# Side-chain substitutions in a minibinder against an HTH hxlR-type protein

A phenylalanine on one of the target's helices marked the binding site, which also took in several arginines and a proline-rich loop. The target was an HTH hxlR-type domain-containing protein, and the binder was a helical design of 71 residues.

Target sequence: MQNFHHTNDCPIRDILTRIGEKWPMLVLVTLHANGTMRFSDIQKSIADISQRMLTVTLRNLETDGLVSRKVYPEVPPRVEYKLTVTGQSLIPHIDALVGWALEHMPDILSRRKSRTA

Starting binder sequence: GLSPKEILDIALDMYKKFIAAGGDDPKEFRKILKAIEPEIALFIFGEDDNNLDNLDDFVDYLDIKIDEENQ

At the start, the binder's fourth helix lay across that phenylalanine, F39, and the adjoining strands, while its first and third helices met the target loop at V75 and P77. Each candidate was made from the best design so far, the incumbent, and compared with it. All structures and binding effects were computed, and none was tested experimentally.

## 1. D60E

With D60E, the binder was predicted to bind less avidly. Binder D60 had rested against target F39 and Y81 and hydrogen-bonded to Y81. The longer glutamate kept that bond and added a hydrogen bond to target T55 and a salt bridge to R59. However, binder D57 lost its packing against target R38 and its bond to the F39 backbone, and binder Y61 left target V79. These losses may have outweighed the gains.

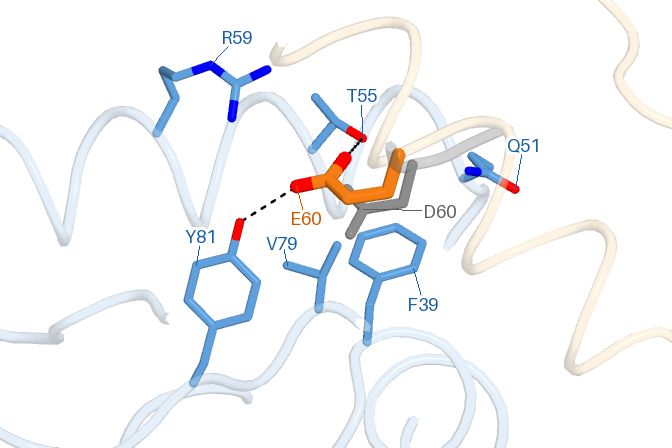
D60E, with the old side chain in gray, the new one in orange, and target residues including F39, T55, R59 and Y81 in blue. Dashes in these pictures mark polar contacts in a single prediction; some don't hold up in repeat predictions, and the text doesn't count them.

## 2. D56Y

D56Y was predicted to enhance affinity and became the incumbent. Binder D56, on the fourth helix, had only grazed target F39, S40 and Q43, whereas tyrosine lay against F39 and Q51. The ring probably covered surface that the short, charged aspartate had left unused.

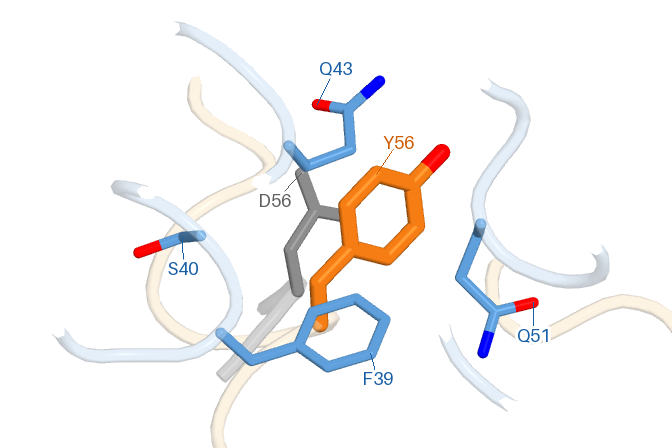
D56Y beside target F39, S40, Q43 and Q51.

## 3. D57Q

D57Q was expected to give a far looser binder than the incumbent. Binder D57 had formed a salt bridge with target R38 and hydrogen bonds to the S40 side chain and the backbone of F39 and S40. The candidate could not be placed reliably on the target, so its contacts were unknown. A longer, neutral amide would plausibly fit this compact polar network poorly.

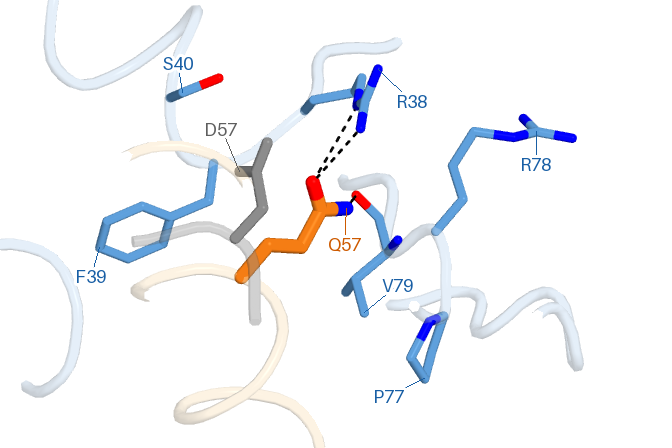
D57Q with target R38, F39 and S40.

## 4. D60W

Introduced into this binder, D60W was a large setback for predicted binding. No dependable bound arrangement emerged. Tryptophan removed the carboxylate that had accepted a hydrogen bond from target Y81, and it may have been too bulky for the space beside F39.

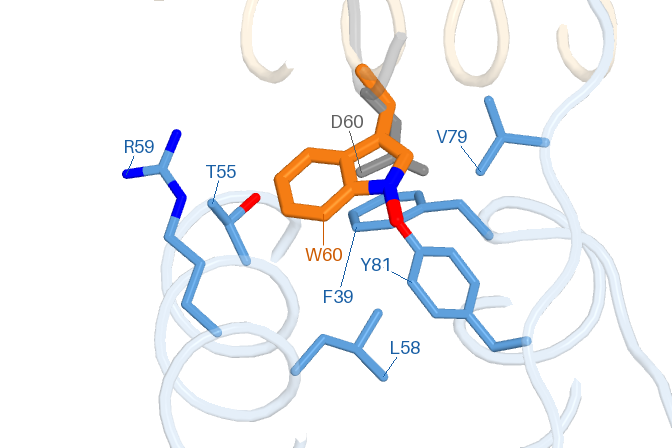
D60W among target F39, T55, R59 and Y81.

## 5. I64D

With I64D, modeled binding was far weaker. Binder I64, late in the fourth helix, had leaned on target strand residues R69 and V79. Aspartate made a salt bridge with R69, but it lost V79 and brought a negative charge close to target E62. The new ion pair apparently could not repay the repulsion and the lost nonpolar contact.

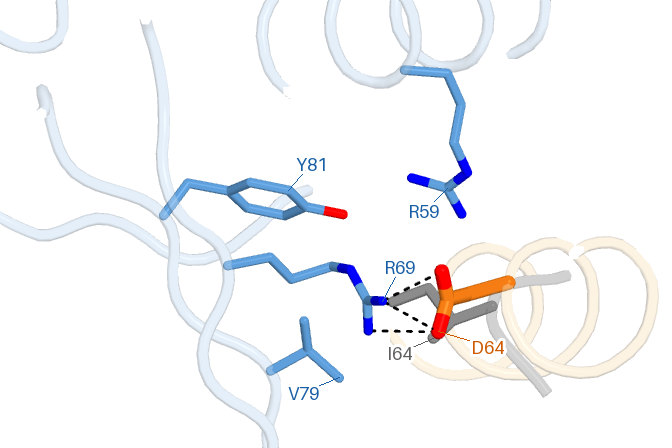
I64D near target R69 and V79.

## 6. D60L

D60L was computed to lower affinity sharply, and its placement on the target was uncertain. Leucine branches like aspartate, but its side chain cannot hydrogen-bond to target Y81. Taken with D60W, this suggested that binder position 60 needed a polar acceptor and that bulk was not the only difficulty.

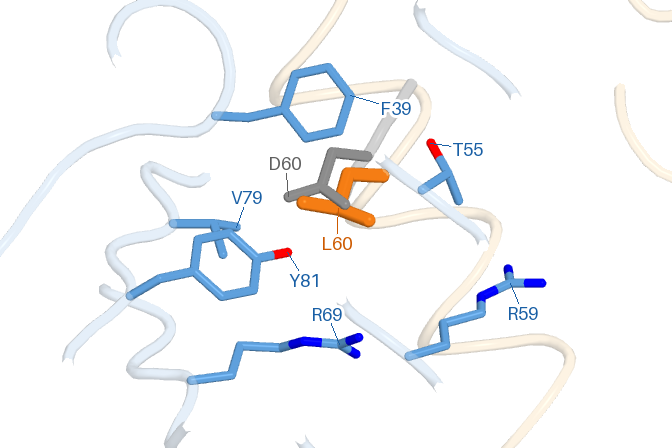
D60L with target F39, T55, V79 and Y81.

## 7. D57Y

D57Y yielded a much looser binder in the predictions, again without a trustworthy model of the complex. Tyrosine could not reproduce the aspartate's salt bridge to target R38, and its ring was probably too large to nestle against the backbone at F39 and S40.

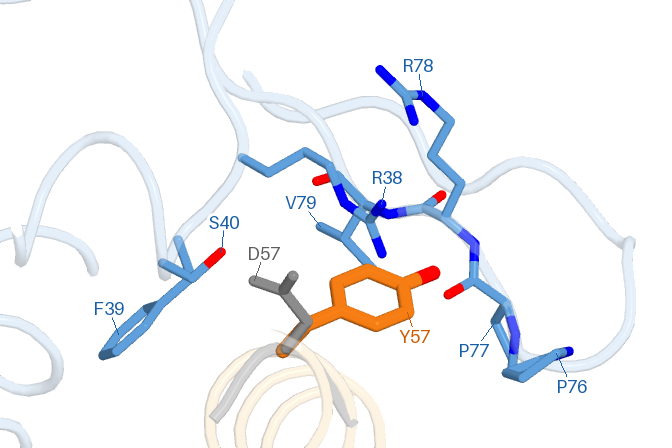
D57Y overlaid on the incumbent's bound structure, near target R38, F39 and S40.

## 8. D24E + P26I + I64F

D24E + P26I + I64F was a roughly neutral change for predicted binding and was not kept. In a binder loop, E24 lost the salt bridge that D24 had made with target R52. On the second helix, I26 met target Q51 as proline had. Binder F64 stayed against target R69 and exchanged V79 for V71. Position 64 thus seemed to accept another large nonpolar residue, although opposing effects could have canceled.

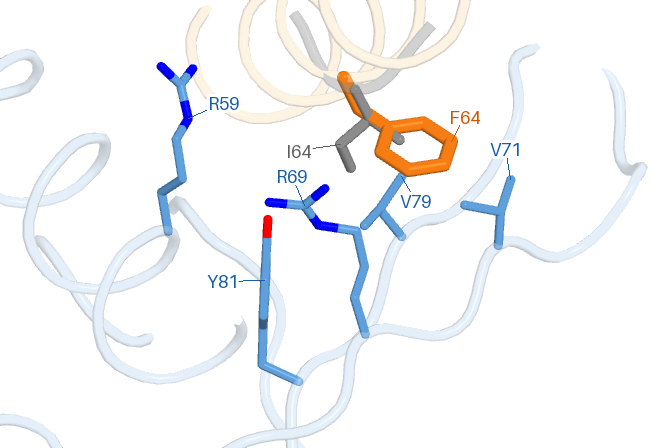
I64F beside target R69, V71 and V79.

## 9. D53L

With D53L, the binder was expected to hold the target less avidly. Binder D53, early in the fourth helix, had touched target S40 and formed a salt bridge with K44. Leucine retained only the S40 contact, which suggested that the charge pairing was useful.

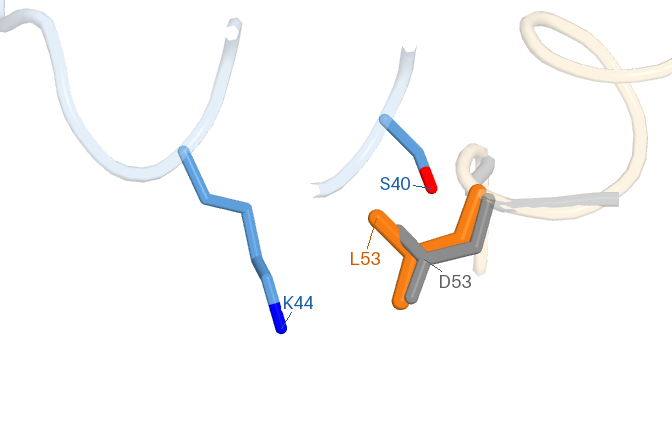
D53L next to target S40 and K44.

## 10. F43K

F43K was modeled as affinity-enhancing and was carried forward with D56Y. On the binder's third helix, F43 had pressed against target V75 and P76, which lysine hardly reached. Binder I7 gained contact with target V75 and binder L8 with P73, while binder P4 and P26 lost theirs with V75 and Q51, respectively. Removing the ring may have let the first helix settle better against the loop, but the contacts offered no clear cause.

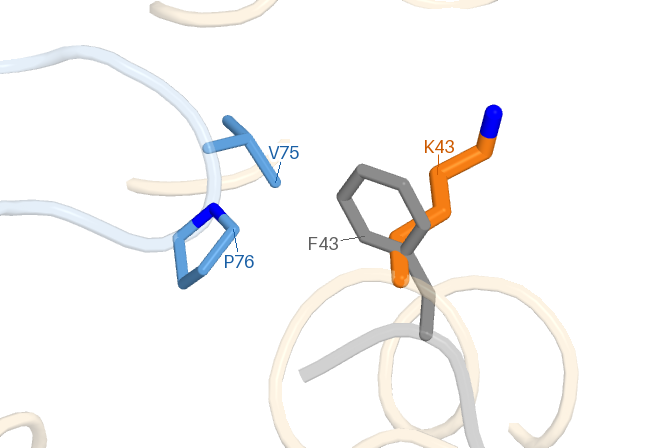
F43K facing target V75 and P76.

## 11. L8Y + D53E + Y56F

L8Y + D53E + Y56F was predicted to make a far looser binder. On the first helix, Y8 gave up the leucine's contact with target P73, kept V75 and P77, and hydrogen-bonded to the E74 backbone. Binder E53 preserved the salt bridge to target K44, and binder F56 met target F39, Q43 and Q51 as tyrosine had. These modest differences did not explain so large a decline, and no single substitution could be blamed.

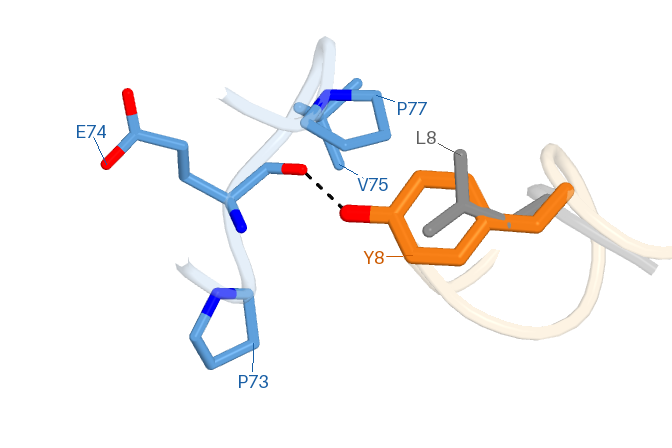
L8Y along target P73, E74, V75 and P77.

## 12. N54S + Y61A + I64V

N54S + Y61A + I64V, all on the fourth helix, was a setback for modeled binding. Binder position 54 made no lasting contact before or after, and V64 still reached target R69 and V79. Binder Y61 had spanned target V71, P77 and V79, whereas alanine touched only P77. The salt bridge from binder D67 to target R59 also disappeared. Loss of the ring was a plausible cause, although it was not tested alone.

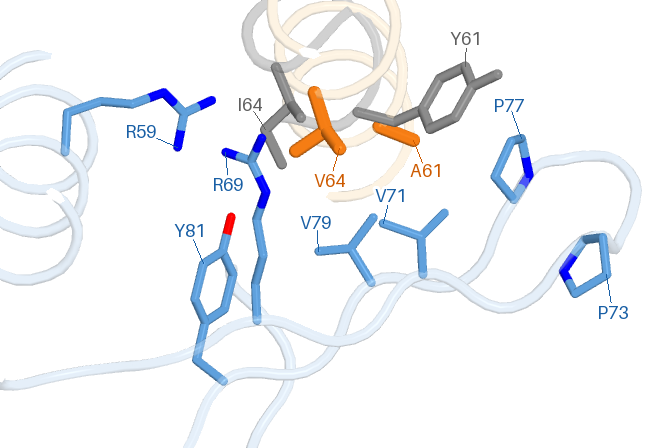
Y61A and I64V opposite target R69, V71, P77 and V79.

## 13. F58Y

With F58Y, the binder was computed to bind far less avidly. Both rings sat against target P77, and binder D60 even gained a salt bridge to target R59, so the contacts left the result unexplained. One possibility was that the added hydroxyl was poorly accommodated in nonpolar surroundings.

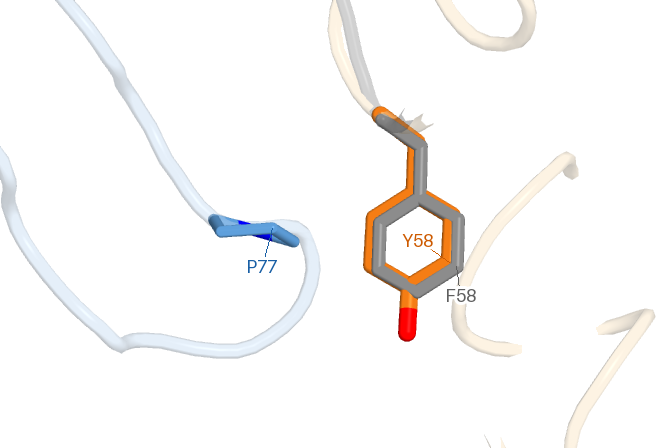
F58Y against target P77.

## 14. P4A + F58L + D60E

P4A + F58L + D60E was predicted to raise affinity, and all three substitutions entered the incumbent. Binder A4, like the proline before it, only skimmed the target loop, and L58 maintained the contact with target P77. Binder E60 lay against target F39 and V79 and hydrogen-bonded to T55 as well as Y81. Binder N54 gained a hydrogen bond to target R38 and contact with P76, although binder Y61 left V79 and binder D53 approached the like-charged target D41.

D60E alone had been unfavorable in the starting design, where binder D57 lost contacts that it did not lose here. Its effect may therefore have depended on its surroundings, or the other substitutions may have offset its cost.

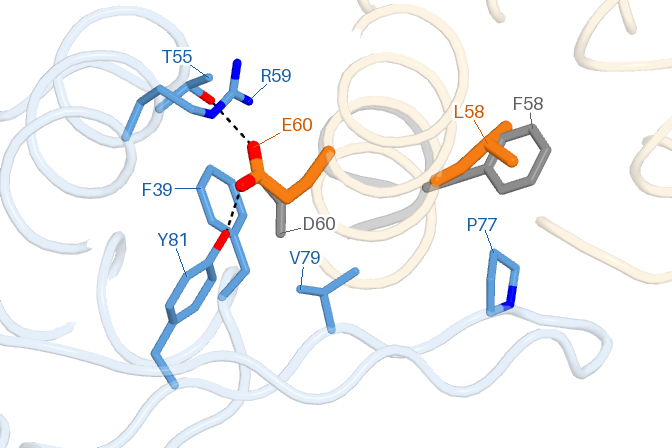
F58L and D60E with target F39, T55, P77, V79 and Y81.

## 15. I44F

I44F left the binder neither appreciably tighter nor looser in the predictions and was not retained. On the third helix, I44 had just brushed target V75, P76 and P77, and phenylalanine made fuller contact with them. As at binder position 43, an aromatic ring against this loop brought no evident advantage.

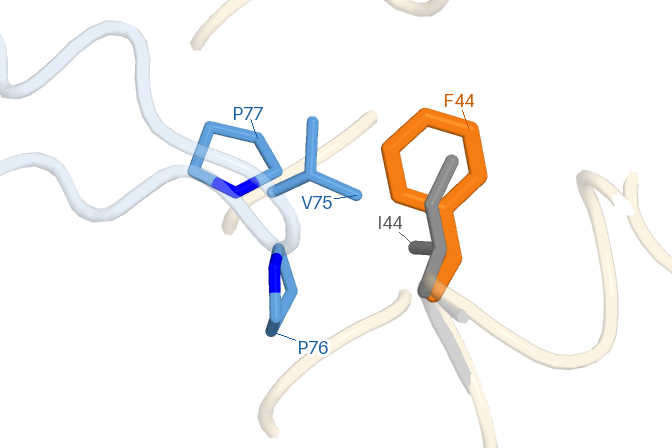
I44F beside target V75, P76 and P77.

## 16. D57V + I64A + D67E

D57V + I64A + D67E was a major setback for computed binding. Binder V57 touched only target P77, forfeiting the aspartate's salt bridge to R38 and hydrogen bonds to S40 and the V79 backbone. Binder A64 kept target R69 but lost V71 and V79. Binder E67 paired with target R69 as well as R59, but came near the negatively charged target E62. Earlier results at position 57 made D57V a likely contributor, though its share was not isolated.

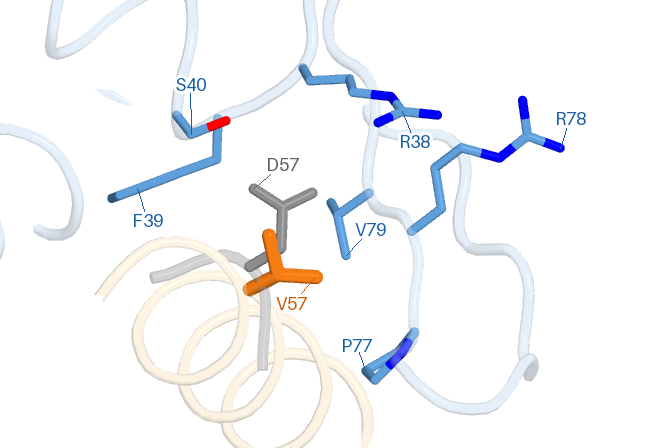
D57V among target R38, S40, P77 and V79.

## 17. K43R

With K43R, the binder was expected to bind much as before, and lysine was kept. Both basic side chains made only glancing contact with target V75 and P76, consistent with a position at the edge of the interface.

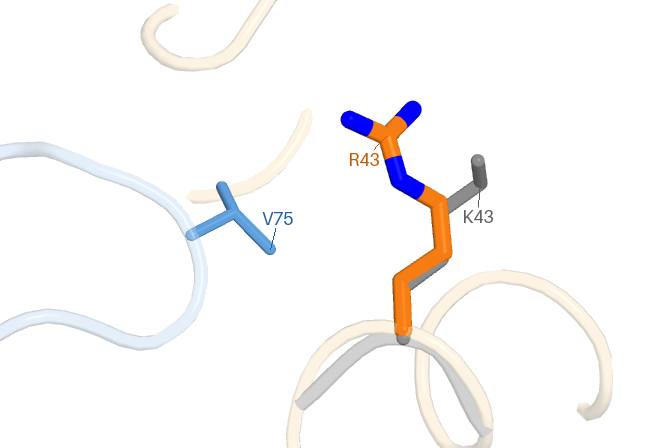
K43R near target V75.

## The best design and what the target favored

The best design came from candidate 14 and carried P4A + F43K + D56Y + F58L + D60E. It was predicted to bind far better than the starting binder, and its interface was modeled with confidence.

Final binder sequence: GLSAKEILDIALDMYKKFIAAGGDDPKEFRKILKAIEPEIALKIFGEDDNNLDNLYDLVEYLDIKIDEENQ

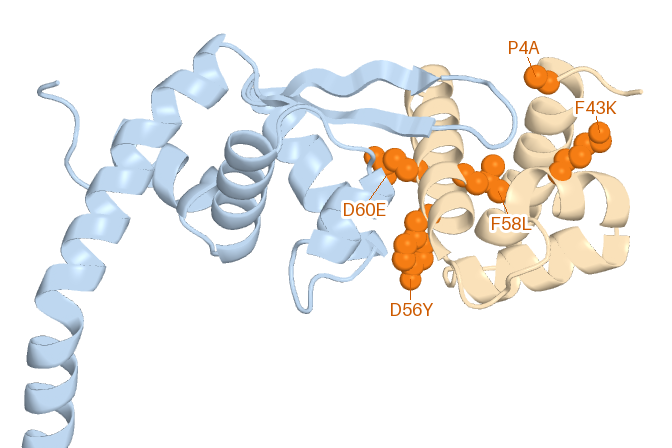
The final complex, with the target in pale blue, the binder in pale orange, and side chains that differ from the start as orange spheres.

The predictions favored a fourth helix that presented acidic side chains to the target's polar groups. The clearest preference was for aspartate at binder position 57, which engaged target R38, S40 and the nearby backbone. Position 60 favored a carboxylate within reach of target Y81, with glutamate succeeding only in combination. Binder D53 paired with target K44, and binder D67, which was never varied alone, paired with target R59.

Between these charges, the models favored aromatic and nonpolar binder residues: tyrosine at 56 against target F39 and Q51, leucine or phenylalanine at 58 against P77, a large nonpolar residue at 64 over the strands, and probably a ring at 61. Binder I7 and L8 covered the target loop, while position 43 did better with a basic residue than with phenylalanine.

The predictions argued against uncharged replacements at binder positions 53, 57 and 60, tyrosine at 58, and aspartate at 64 near target E62. An added salt bridge or a broader contact did not by itself ensure better predicted binding, especially when existing interactions were lost in exchange.